# Recognizing the Veg protein with an antibody Fv

The Veg protein of an unclassified Mycoplasma presents a chemically mixed site, where methionine, isoleucine and leucine lie among acidic and basic side chains. A binder must cover the nonpolar surface without stranding the charges beside it.

Target sequence: MNITKIKNMLEENASKNVRFKFNGNRNQTEEFNGKIINTYKYLFVVKPNDTGIKRSFTYTDILIGNLEIHFED

Starting Fv: VH: QVQLLESGGGLVQPGRSLRLSCAASGFTFSNYSMHWVRQPPGKGLEWVSGSSSNGRRIVYADSVKGRFTISRDSAKNSLHLQMNSLRVEDTALYYCAKATSYYDFRRQIIVWKMIWGQGTMVTVSS VL: AIRMTQSPSSLSASVGDRVTITCRASQSVDSELNWYQQKPGKAPNLLIYAATSLQSGVPSRFSGSGSGTDFTLTISSLQPEDFATYYCQQLESKPWTFGGGTKVEIK

Every structure and outcome here is computed, and none is measured. Numbering is sequential along each chain; binder residues are marked VH or VL, and unmarked residues are the target's. Each design is compared with the parent, the best sequence up to that point.

## VH Y103→K

VH Y103, in CDR-H3, rests against M1, I6, I62 and L63 and hydrogen-bonds to the L63 backbone. The mutation is predicted to compromise affinity for the target. No reliable binding mode emerges, plausibly because a charged chain replaces a ring in nonpolar surroundings. The parent stands.

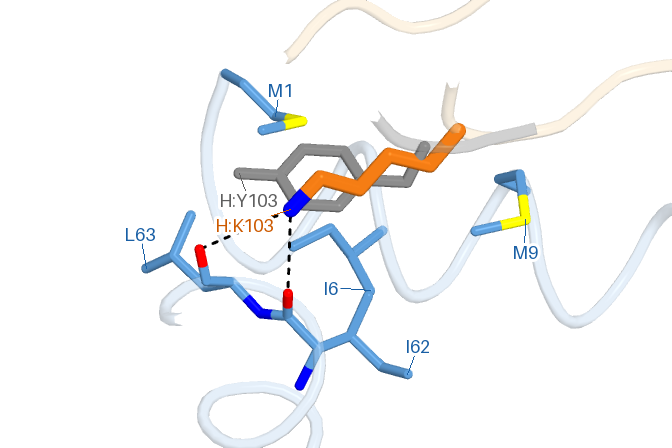
VH Y103→K beside target M1, I6, M9, I62 and L63, with the old side chain gray, the new one orange and the target blue. The close-ups each come from a single predicted structure, whose polar contacts are dashed; the text goes by what most predictions agree on, which may be fewer bonds.

## VH N31→Y and VH F105→Y

VH N31, in CDR-H1, touches K16, while VH F105, in CDR-H3, lies against G65 and E68. Where both mutations are made, predicted affinity climbs. VH Y31 also reaches S15, and VH Y105 keeps the same neighbors. Broader coverage may help, though neither mutation can be credited alone. This design becomes the parent.

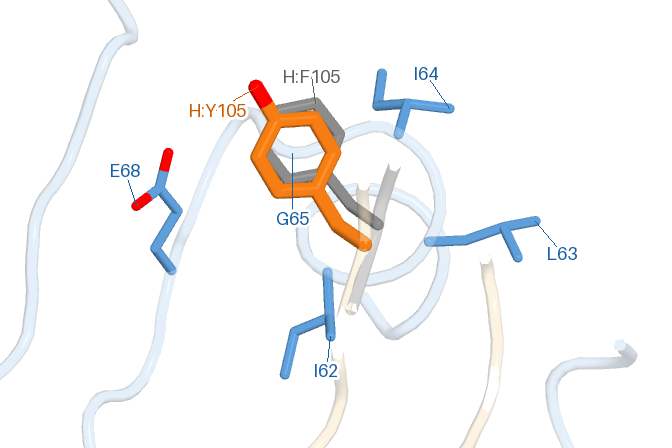
VH F105→Y beside target I62, L63, I64, G65 and E68.

## VH S101→V

VH S101, in CDR-H3, hydrogen-bonds to N13. Predicted affinity following the mutation turns out higher. Valine contacts M9 and E12, while its backbone bonds to N13. The likely gain is nonpolar contact with methionine, although nearby polar contacts also rearrange. The valine is carried forward.

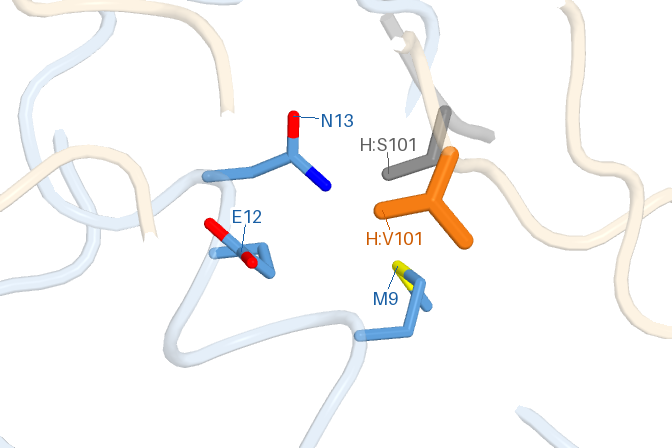
VH S101→V beside target M9, E12 and N13.

## VH Y31→H and VH Y102→K

VH Y31 covers S15 and K16, and VH Y102, in CDR-H3, touches F71. The pair is predicted to boost affinity. VH H31 stays against K16 and hydrogen-bonds to D73, as VH Y32 now does, while VH K102 finds no lasting partner. The bonds to aspartate may outweigh the lost aromatic contact. Both mutations enter the parent.

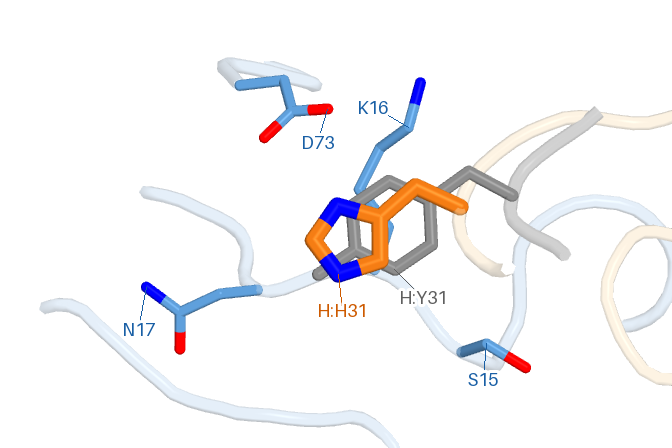
VH Y31→H beside target S15, K16, N17 and D73.

## VL E32→Y and VL K94→P

VL E32, in CDR-L1, forms a salt bridge with K5, and VL K94, in CDR-L3, forms one with E12. With these mutations, predicted affinity falls sharply. The tyrosine lies against K5, and the proline has no stable contact. Losing both charge pairs probably explains the drop, so the parent is kept.

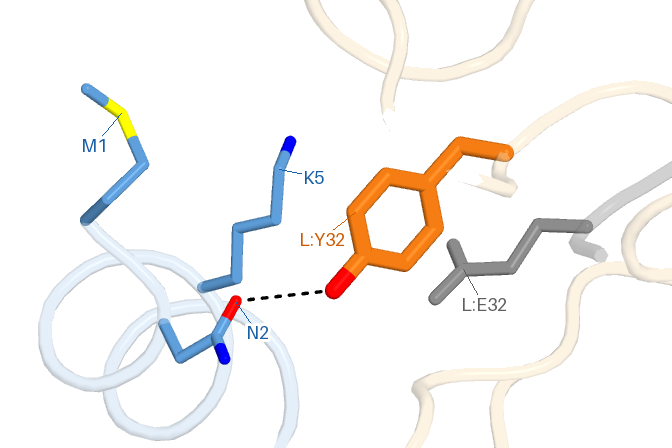
VL E32→Y beside target M1, N2 and K5.

## VH Y105→K and VL K94→Q

VH Y105 lies against G65 and E68, and VL K94 pairs with E12. Modelled affinity following these mutations turns out far lower. VH K105 gains a salt bridge with E68 but leaves G65, and VL Q94 loses E12. The new charge pair apparently cannot repay those losses. Neither mutation is retained.

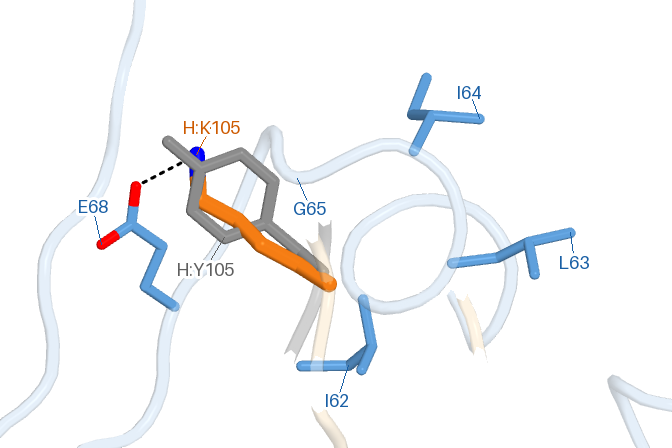
VH Y105→K beside target I62, L63, I64, G65 and E68.

## VH T28→N

VH T28, in CDR-H1, only grazes D73. The mutation is expected to leave affinity about the same. Asparagine makes no persistent contact, suggesting that this peripheral position contributes little. The parent stands.

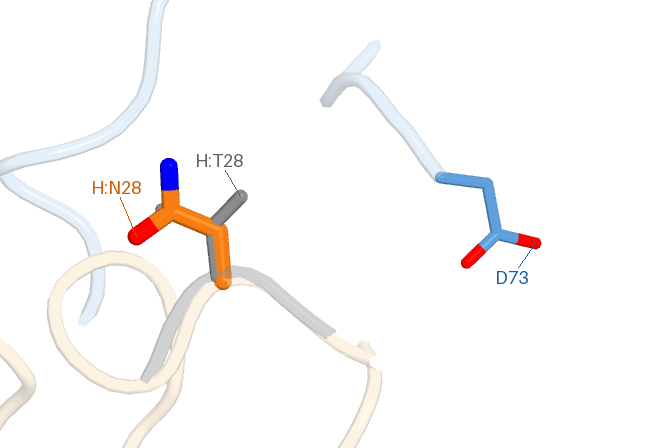
VH T28→N beside target D73.

## VH Y32→K and VH S33→D

In CDR-H1, VH Y32 touches K16 and hydrogen-bonds to D73, while VH S33 hydrogen-bonds to E12. Where both are replaced, predicted affinity slips. The lysine bonds to the backbone of E72 and D73 but leaves K16, and the aspartate sits close to E12. Repulsion between these acids is a plausible cause, though it is not tested alone. The pair is dropped.

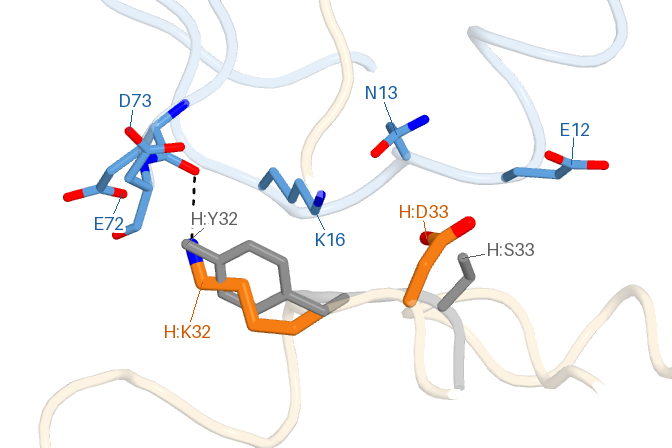
VH Y32→K and VH S33→D beside target E12, N13, K16, E72 and D73.

## VH I110→V

VH I110, in CDR-H3, nestles against M1, K5 and M9. Computed affinity following the mutation turns out lower. Valine keeps K5 and M9 and meets I6, but no longer reaches M1. One carbon shorter, it probably fills this space less completely. Isoleucine stays.

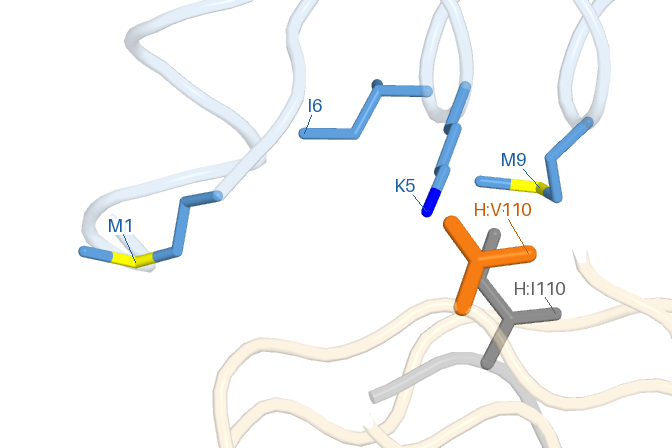
VH I110→V beside target M1, K5, I6 and M9.

## VH Y103→R

In the current parent, VH Y103 contacts I6, M9, I62 and L63 and bonds to the L63 backbone. The mutation is predicted to compromise affinity severely. Arginine preserves that hydrogen bond and touches I6 and M9, but gives up packing against I62 and L63. The hydrogen bond thus seems insufficient without the ring's nonpolar surface. Tyrosine stays.

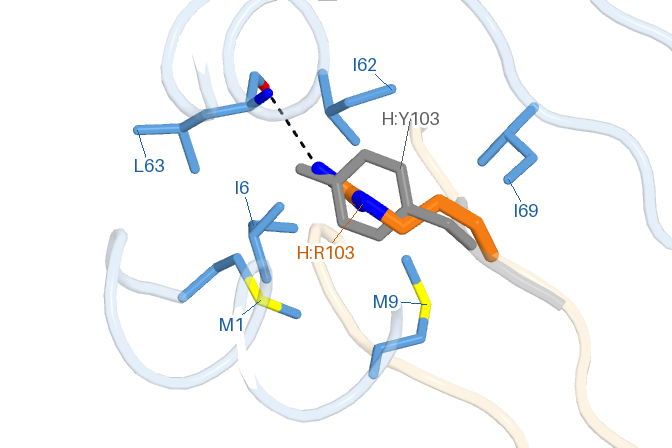
VH Y103→R beside target M1, I6, M9, I62, L63 and I69.

## VH S52→F and VH Y103→S

VH S52, in CDR-H2, touches E12, and VH Y103 occupies the nonpolar patch. With both mutations, predicted affinity plunges. Phenylalanine still touches E12, while the serine bonds to the I69 backbone and leaves the patch uncovered. That loss fits the other replacements of this tyrosine, although the phenylalanine may contribute. The parent is kept.

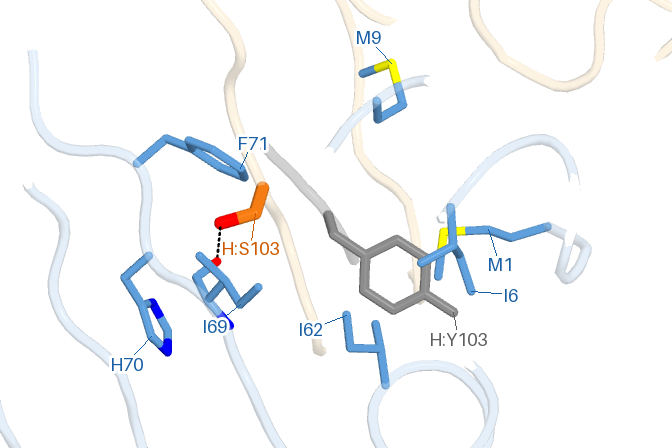
VH Y103→S beside target M1, I6, M9, I62, I69, H70 and F71.

## VH S53→M and VL E92→F

VH S53, in CDR-H2, hydrogen-bonds to the backbone of E12 and S15, and VL E92, in CDR-L3, forms a salt bridge with K5. Predicted affinity following these mutations is essentially unchanged. Methionine retains a backbone bond to E12 and contacts N13, S15 and K16. Phenylalanine lies against K5 and bonds to it through its own backbone. New packing may offset the lost polar interactions, and the parent stands.

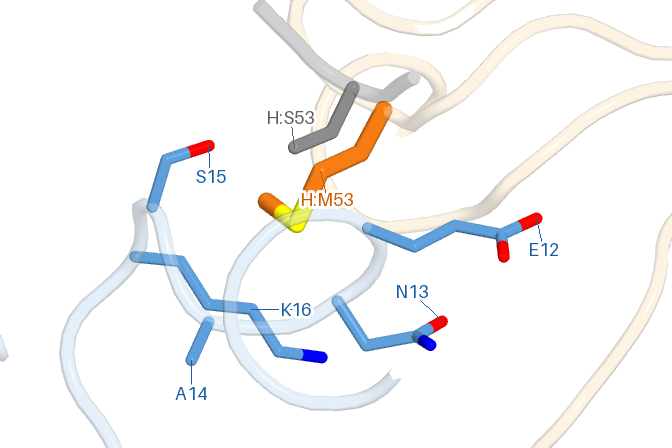
VH S53→M beside target E12, N13, A14, S15 and K16.

## VH H31→W

VH H31 touches K16 and hydrogen-bonds to D73. The mutation is predicted to compromise affinity. Tryptophan covers S15 and K16, as tyrosine did, and likewise lacks the bond to D73. That bond appears more valuable than extra ring surface. Histidine stays.

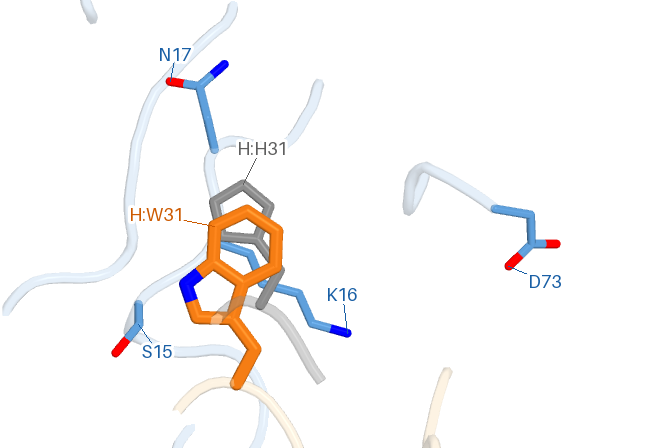
VH H31→W beside target S15, K16, N17 and D73.

## VH I109→F

VH I109, in CDR-H3, only brushes M1. Where this mutation is made, modelled affinity slips. Phenylalanine is just as marginal to M1, and although VH Y32 loses its packing against D73, the contacts offer no clear explanation. The parent is kept.

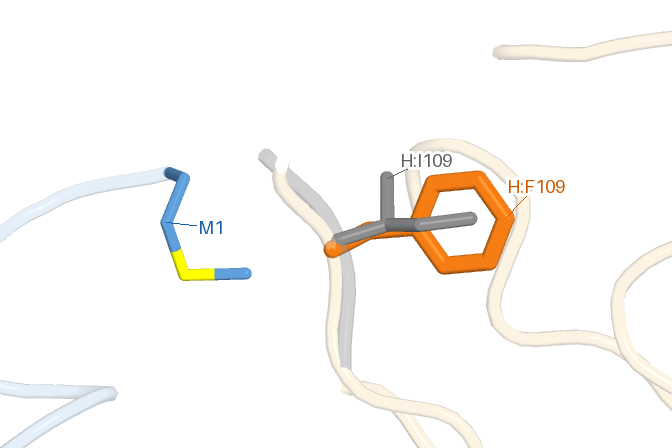
VH I109→F beside target M1.

## VH N54→Q and VL E32→W

VH N54, in CDR-H2, skims A14 and S15, while VL E32 pairs with K5. Predicted affinity following these mutations turns out far lower, and the complex cannot be modelled with confidence. Removing the acid opposite K5 is a reasonable suspect, but the two effects cannot be separated. Neither mutation is retained.

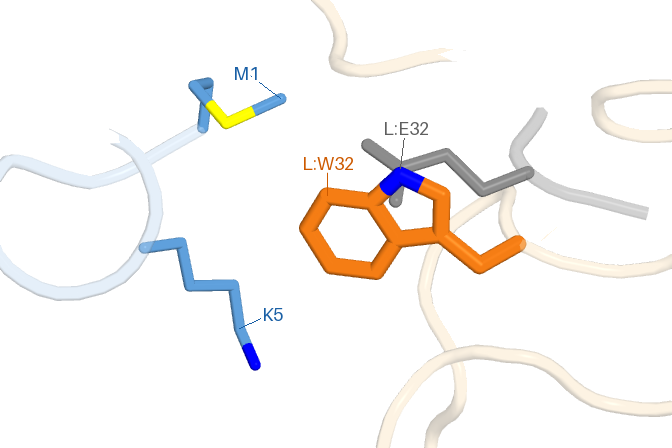
VL E32→W beside target M1 and K5.

## What the site asks of a binder

The best design carries VH N31→H, VH S101→V, VH Y102→K and VH F105→Y, with VL unchanged. Its interface is modelled with confidence, and it is predicted to bind far better than the starting Fv.

Final Fv: VH: QVQLLESGGGLVQPGRSLRLSCAASGFTFSHYSMHWVRQPPGKGLEWVSGSSSNGRRIVYADSVKGRFTISRDSAKNSLHLQMNSLRVEDTALYYCAKATVKYDYRRQIIVWKMIWGQGTMVTVSS VL: AIRMTQSPSSLSASVGDRVTITCRASQSVDSELNWYQQKPGKAPNLLIYAATSLQSGVPSRFSGSGSGTDFTLTISSLQPEDFATYYCQQLESKPWTFGGGTKVEIK

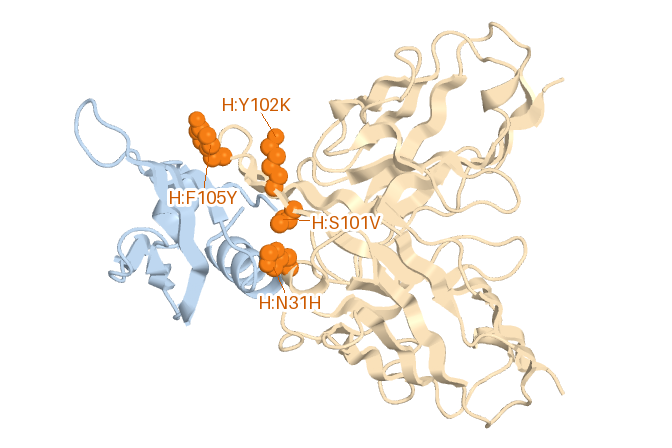
The final complex, with the target pale blue, the binder pale orange and side chains that differ from the start as orange spheres.

The predictions favor nonpolar coverage from CDR-H3: tyrosine at VH 103 against I6, M9, I62 and L63, valine at VH 101 against M9, and isoleucine at VH 110 reaching M1. An aromatic ring at VH 105 appears to suit G65 and E68.

Around this core, they favor complementary polar groups: VH H31 and VH Y32 toward D73, an acid at VL 32 toward K5, and lysine at VL 94 with a small neutral VH S33 toward E12. Evidence for most of these comes from paired mutations and is less direct. VH 28 tolerates asparagine, and VH 53 and VL 92 together accept larger nonpolar residues.

The predictions argue against charged or small residues at VH 103, a shorter side chain at VH 110, and extra bulk at VH 31 or VH 109. They also discourage placing an acid beside E12 or giving up the salt bridges of VL E32 and VL K94.